# Editing a minibinder against a polyketide cyclase

The binder covered a mixed surface on a polyketide cyclase from Actinomycetes: a helix rich in arginine, a hydrophobic patch of valine and tryptophan, and an exposed stretch of backbone where a loop meets a strand. Every structure and outcome here was computed, and none was measured in an experiment.

Target sequence: MTEENGIPTVVTASRVIAAPARVIFELIADPAQQPRWDGNGNLAEAAPGQRVRAVGDVFTMTLTNAGIRDNHVVEFEEGSLIAWTPSEQGHPPPGHLWRWELDPLDENHVRVTHTYDWSRLTDPKRLQRARVTTSDWLLASADRLAELAEATDGPPA

Starting sequence of the 66-residue binder: MKIEVKRGEAHGEPLLEVQVRKNGKIFPLFIFANGEVVMDIDAEYKKEYERLLEVAERLHREYFLR

Predicted starting complex, target first:
Amino acid sequence: MTEENGIPTVVTASRVIAAPARVIFELIADPAQQPRWDGNGNLAEAAPGQRVRAVGDVFTMTLTNAGIRDNHVVEFEEGSLIAWTPSEQGHPPPGHLWRWELDPLDENHVRVTHTYDWSRLTDPKRLQRARVTTSDWLLASADRLAELAEATDGPPA
Amino acid sequence: MKIEVKRGEAHGEPLLEVQVRKNGKIFPLFIFANGEVVMDIDAEYKKEYERLLEVAERLHREYFLR
């Protein structure tokens, strides 16, 4: 575990979500769904049709501050693992990474781990933003993800 | 302009978590007790940066420097 000025550079949060892994994973792997569970109000929208299917996929996200990010998928296992590195359009990723891992405990309970890894980040602007990202920040998204996935009703009939 | 303020902390250090809503956009700010301000704002919004810095300085006084 690496630290920067006494701040952990790999930040994680975990919780159990009472839903099947396939339901939880779809909410993450389809970028159009991500604004629904983003617990910190940072994501505004992503165009439909960007569902991630493999390492090397790129999905575009508009932030609530109107910034636009290309997210480069670097880890992927259908139903269990997805990670991406964000970049500003036209620029290489500066090195920070978001990850979701799903570990099924049984058919309807999944341990979900969310990770923010900025250990390779060197850009001063991004370092400033990285150091305010905490486990509580990550848990807020995981909690909203749980609310969506655990809903007993889909859209009402 | 609407401003939402919540006390919080980052890695044990107290801060204000702020959201400034302006012109249909939301600008997150993080303001530490020592006056340091962290913003997530892209280069094309430099005018907003200057205005947001003024907001941050006022909030820092109100919440940390009575």

Each mutant was compared with the template, the best design up to that point. Edits were always to the binder, and came in groups, so their separate effects could only be inferred.

## The binder's sheet and the start of its first helix

The first mutant changed phenylalanine 27 to tyrosine and phenylalanine 32 to asparagine, and came out behind in the prediction. In the template's third strand, Phe27 had rested on target Asn65, and Phe32 on target Arg131 and Val132. The mutant could not be placed reliably, but a small amide would be poor cover for that nonpolar surface.

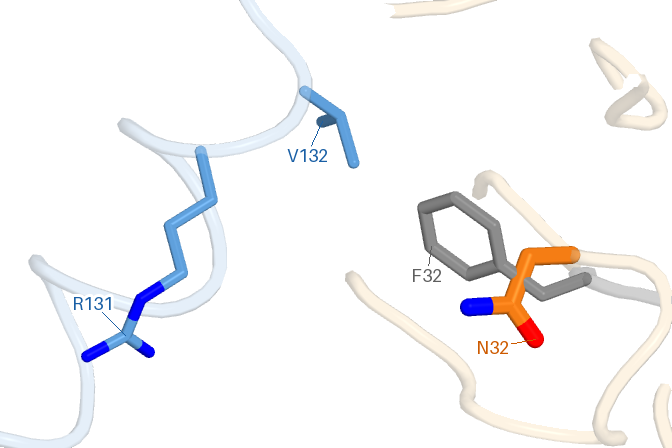
Phenylalanine 32 to asparagine beside target Arg131 and Val132, with the old side chain gray, the new one orange and the target blue. Throughout, dashed lines are the polar contacts of just the one model drawn; the text goes by what most predictions agree on, which may be fewer bonds.

Isoleucine 26 to asparagine, with glutamate 36 to tyrosine, fell far behind. Binder Ile26 had paired its backbone with target Thr64 and Asn65, while Glu36, on the fourth strand, formed a salt bridge with target Arg131. No dependable arrangement emerged. Asparagine favors strands less than isoleucine does, and tyrosine lacks the charge for a salt bridge.

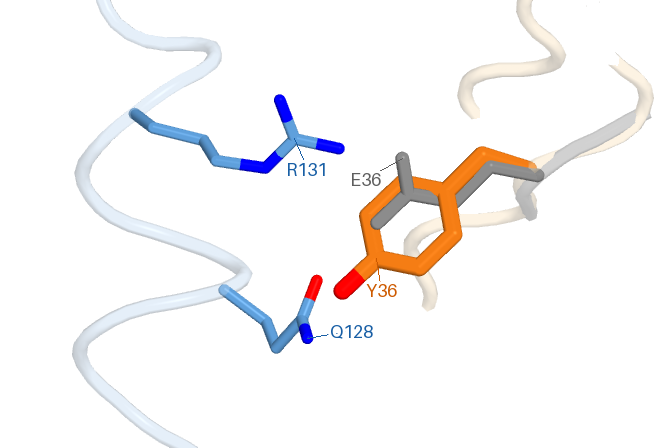
Glutamate 36 to tyrosine near target Gln128 and Arg131, overlaid on the template's pose.

Glutamate 36 to methionine and tyrosine 45 to phenylalanine together came out behind. The first edit removed the charge facing target Arg131; the second took a hydroxyl from a helix residue lying against target Ala66. Losing the charge seemed the likelier cost, though the mutant's position was uncertain.

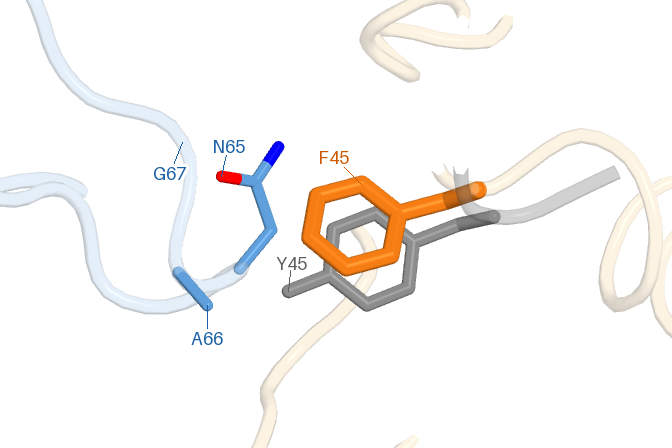
Tyrosine 45 to phenylalanine beside target Asn65, Ala66 and Gly67.

Next came phenylalanine 32 to glutamine and aspartate 42 to glutamine, which the prediction put far behind. Binder Asp42, in the first helix, had formed a salt bridge with target Arg69, despite the like charge of target Glu88 nearby. Giving up both that acid and the ring over target Val132 may explain why no clear complex was found.

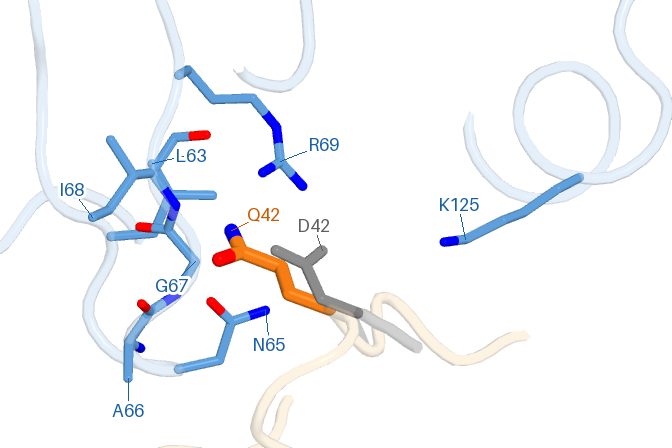
Aspartate 42 to glutamine near target Asn65, Arg69 and Lys125, overlaid on the template's pose.

With isoleucine 26 to serine and aspartate 42 to tryptophan, the design came out behind. Its placement was doubtful, but serine offered little to pack against target Thr64, and a bulky neutral ring could not replace the charge pairing with target Arg69.

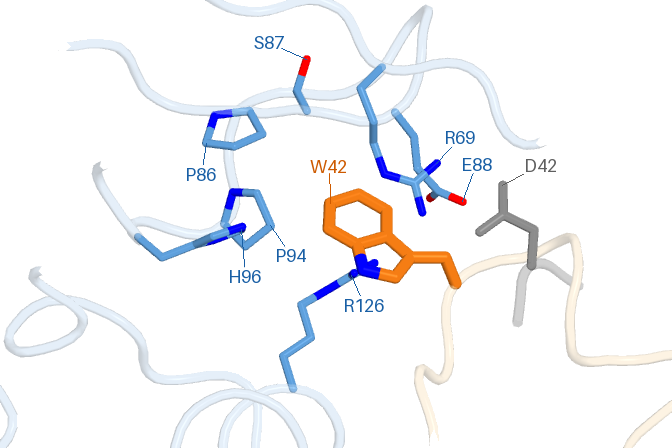
Aspartate 42 to tryptophan near target Arg69, Glu88 and Arg126.

## The loop after the fourth strand

Methionine 39 to valine, paired with aspartate 40 to serine, landed far behind. Binder Met39 had no lasting target contact, but Asp40 had formed a salt bridge with target Arg69, leaned on target Arg129 and hydrogen-bonded through its backbone to target Asn65. The model could not settle this mutant, plausibly because the two arginines favored an acid between them.

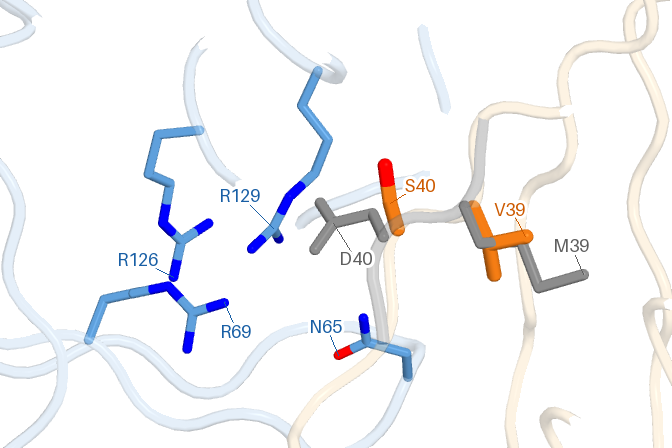
Aspartate 40 to serine and methionine 39 to valine near target Asn65, Arg69 and Arg129, overlaid on the template's pose.

One mutant combined glycine 8 to proline, isoleucine 26 to valine, glutamate 36 to threonine and methionine 39 to leucine. It finished far behind in the prediction, without a trustworthy structure. The partner of target Arg131 was gone again, and proline, which lacks a backbone hydrogen to donate, may have disrupted the binder's first strand.

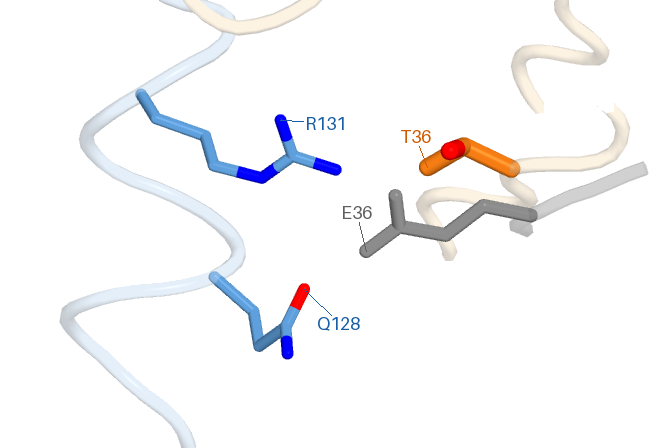
Glutamate 36 to threonine near target Gln128 and Arg131, overlaid on the template's pose.

Leucine 15 to glutamine with aspartate 40 to threonine also came out far behind. Binder Leu15, on the second strand, had only grazed target Val132. The complex was unresolved, but threonine, like serine, would leave target Arg69 without one of its acidic partners.

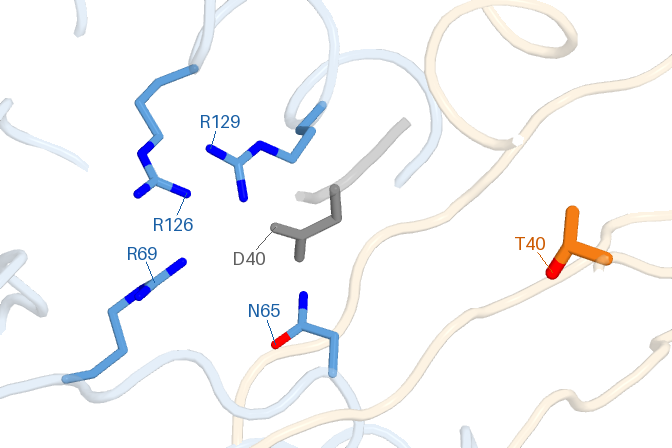
Aspartate 40 to threonine near target Asn65, Arg69 and Arg129, overlaid on the template's pose.

## The first strands and the helices

Changing glutamate 9 to glutamine and alanine 10 to leucine left the design far behind. Both first-strand residues had brushed target Thr134, and Ala10 also lay close to target Arg131 and Val132. Leucine may have been too large for that space, though no reliable model showed it.

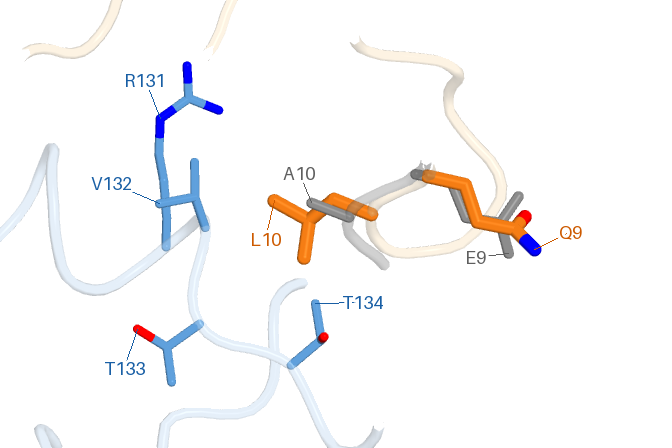
Alanine 10 to leucine and glutamate 9 to glutamine near target Arg131, Val132 and Thr134, overlaid on the template's pose.

Glutamate 17 to lysine, glutamine 19 to arginine, glutamate 44 to tyrosine and glutamate 57 to lysine together came out ahead in the prediction. On the second strand, binder Arg19 kept glutamine's hydrogen bond to the backbone of target Asn40. Helix residue Tyr44 just reached target Ala66, neither lysine held a steady target contact, and binder Ile41 lost its backbone hydrogen bond to target Lys125. These contacts did not explain the gain. This mutant became the template.

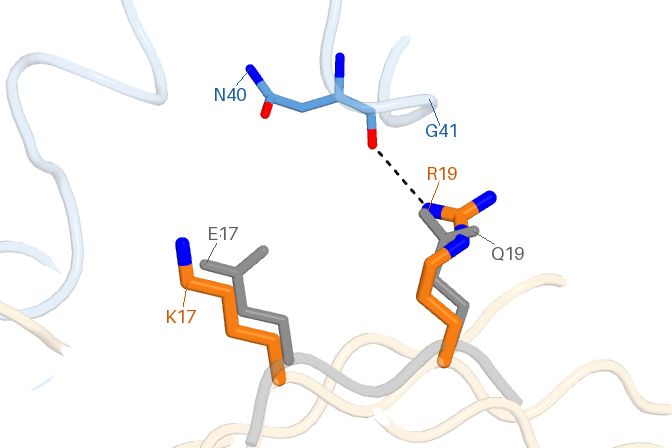
Glutamine 19 to arginine and glutamate 17 to lysine near target Asn40 and Gly41.

The following mutant carried glutamate 9 to serine, lysine 25 to alanine, phenylalanine 30 to methionine and methionine 39 to phenylalanine, and it slipped behind. Binder Met30 still covered target Val132 and Trp137, but Ala25 kept only target Asn65 and no longer packed against target Ala66. Binder Arg19 lost its hydrogen bond, and packing loosened at Val38 and Asp40. Those losses apparently outweighed gains that included a salt bridge from binder Asp42 to target Arg126.

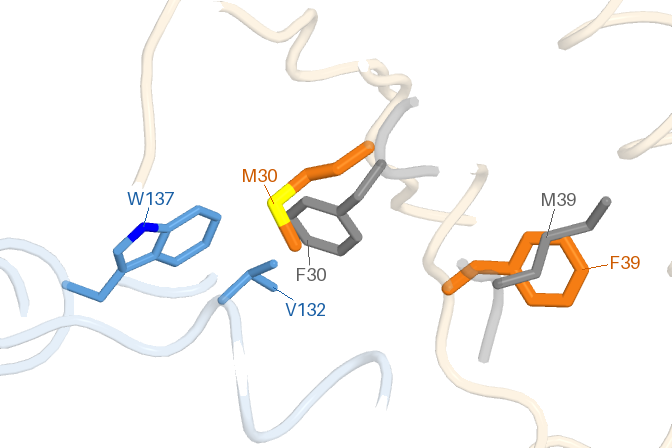
Phenylalanine 30 to methionine and methionine 39 to phenylalanine, with target Val132 and Trp137.

Glutamate 9 to aspartate plus tyrosine 45 to arginine came out far behind. The old side chains had made only glancing contacts, Glu9 with target Thr134 and Tyr45 with target Asn65 and Ala66. The mutant had no convincing placement; added positive charge near a basic surface was one possible cause.

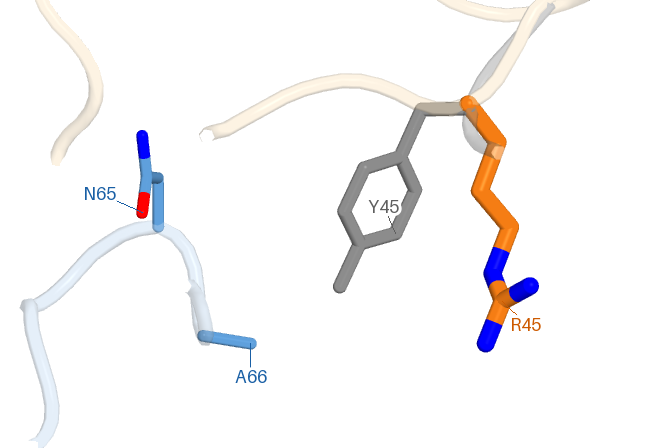
Tyrosine 45 to arginine near target Asn65 and Ala66, overlaid on the template's pose.

Alanine 10 to lysine, glutamate 36 to leucine, methionine 39 to leucine and aspartate 40 to alanine jointly put the design far behind. In this template, binder Glu36 had hydrogen-bonded to target Gln128, and Asp40 had bridged target Arg69 and Arg129. Removing both acids while placing a lysine near target Arg131 probably spoiled the charge match, and the prediction found no firm fit.

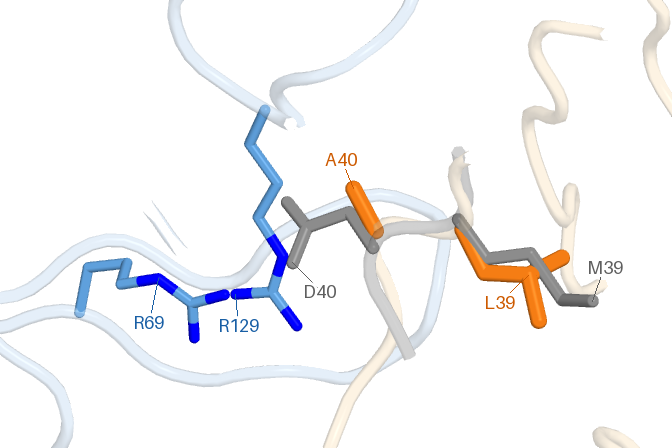
Aspartate 40 to alanine and methionine 39 to leucine near target Arg69 and Arg129, overlaid on the template's pose.

## Loops and the rim of the interface

Histidine 11 to asparagine, with lysine 57 to glutamate, came out about level. In its loop, binder Asn11 kept histidine's packing on target Ile7 and its hydrogen bond to the backbone of target Arg131, but lost the packing on target Thr134. Binder position 57, in the second helix, stayed clear of the target. A new salt bridge from binder Lys17 to target Asp136 may have compensated. The template stayed.

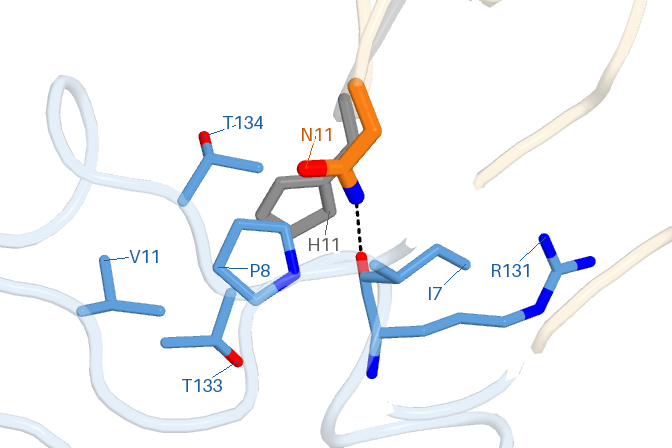
Histidine 11 to asparagine near target Ile7, Arg131 and Thr134.

Lysine 22 to leucine and tyrosine 45 to serine moved the design ahead in the prediction. Neither new side chain held a target contact. Elsewhere, binder Lys17 paired with target Asp136, and binder Ile26 and Asp40 gained hydrogen bonds to target Thr64 and Asn65 respectively, although Val38 and Asp40 lost some packing. The smaller serine may have let the binder settle differently. Both edits were carried forward.

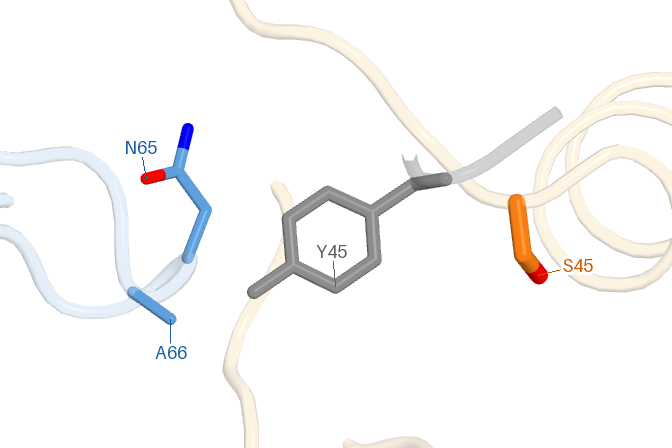
Tyrosine 45 to serine near target Asn65 and Ala66.

Leucine 15 to glutamate with glutamate 36 to lysine dropped far behind. The edits put a charge close to the nonpolar target Val132 and reversed the charge facing target Arg131. Either could account for the lack of a well-defined complex.

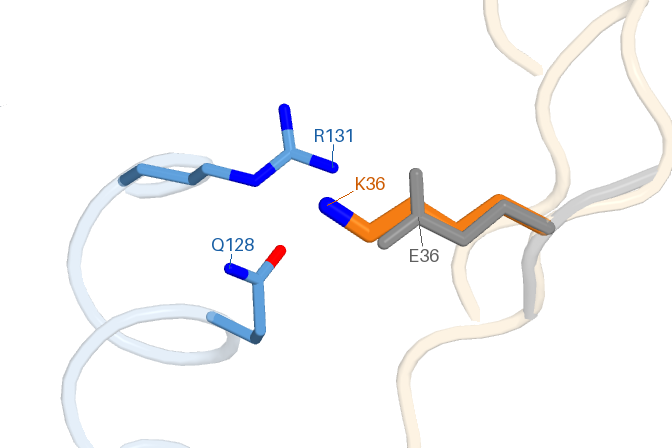
Glutamate 36 to lysine near target Gln128 and Arg131, overlaid on the template's pose.

Histidine 11 to asparagine, now with lysine 17 to glutamate, came out far behind. Binder Asn11 again lost target Thr134. Binder Glu17 still lay against target Trp137 but could not pair with target Asp136, and contacts from binder Asp40 and Ile41 also lapsed. Since Asn11 had been tolerated in an earlier template, the charge reversal was the stronger suspect.

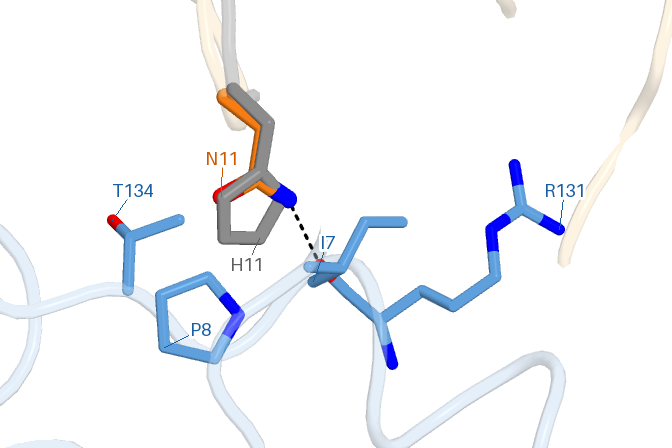
Histidine 11 to asparagine, with target Ile7, Pro8, Arg131 and Thr134.

When histidine 11 to asparagine was joined by isoleucine 26 to valine, the prediction put the mutant far behind. Binder Ile26 had held the backbone pairing with target Thr64 and Asn65. Valine normally suits a strand, so the old contacts did not readily explain why the complex became uncertain.

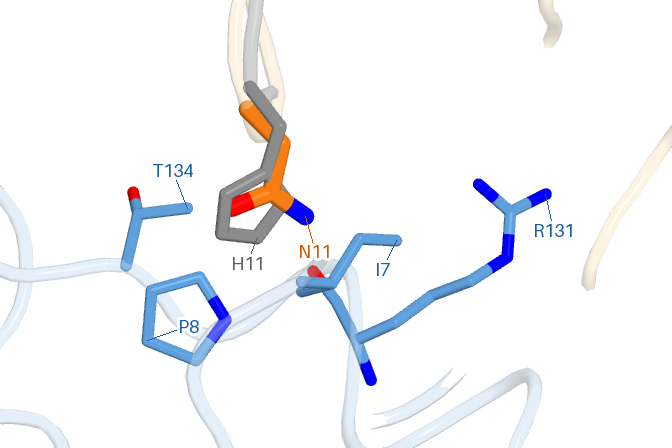
Histidine 11 to asparagine near target Ile7, Arg131 and Thr134, overlaid on the template's pose.

Lysine 46 to methionine and lysine 47 to proline came out far ahead in the prediction. Neither lysine, in the loop after the first helix, had held a target contact, and Met46 only skimmed target Asn65 and Gly67. Binder Glu36 and Val38 regained target Gln128, and Tyr44 packed against target Lys125, while Asp40 lost a hydrogen bond to target Asn65. Shedding positive charge or stiffening the loop may have helped. Both edits were kept.

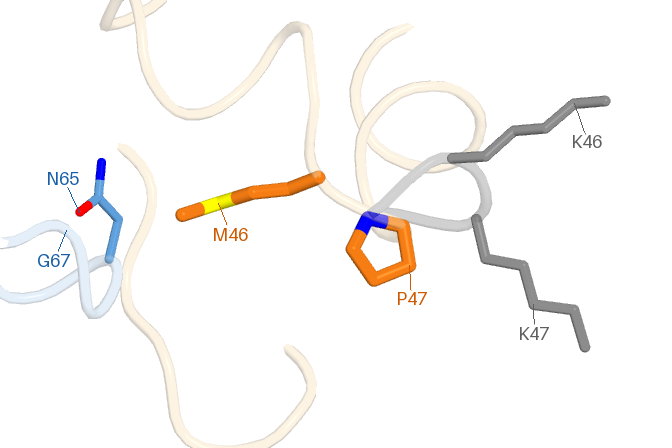
Lysine 46 to methionine and lysine 47 to proline near target Asn65 and Gly67, with the old binder overlaid on the new pose.

## The interface as a whole

That last mutant was the best overall, far ahead of the start in the prediction and with a confidently modelled interface. It carried Lys17, Arg19, Leu22, Tyr44, Ser45, Met46, Pro47 and Lys57.

Final sequence: MKIEVKRGEAHGEPLLKVRVRLNGKIFPLFIFANGEVVMDIDAYSMPEYERLLEVAKRLHREYFLR

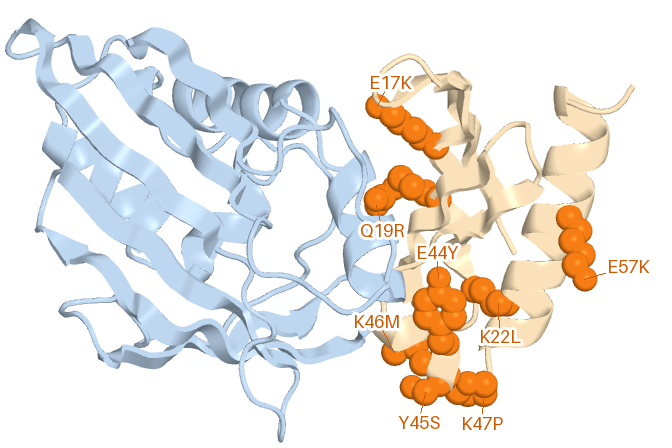
The final complex, with the target pale blue, the binder pale orange and the side chains that differ from the start as orange spheres.

The predictions favored acids facing the target's arginines: binder Glu13 and Glu36 at Arg131, Asp40 at Arg129 and Asp42 at Arg69. They favored a positive side chain at binder position 17, opposite target Asp136, and a hydrogen-bond donor at 19 for the backbone of target Asn40 and Gly41.

The preferred design covered target Val132 with binder Phe30, Phe32 and a small Ala10, with Phe30 also reaching target Trp137. Binder Ile26 paired its backbone with target Thr64 and Asn65, His11 rested on target Ile7 and Thr134, and Val38, Ile41 and Tyr44 lay along the target's basic helix.

Although no edit was tested alone, the predictions argued against removing the acids at binder positions 36, 40 and 42, replacing Ile26, making position 32 polar, enlarging position 10 or returning an acid to 17. The predicted gains came from editing the rim while those central contacts stayed in place.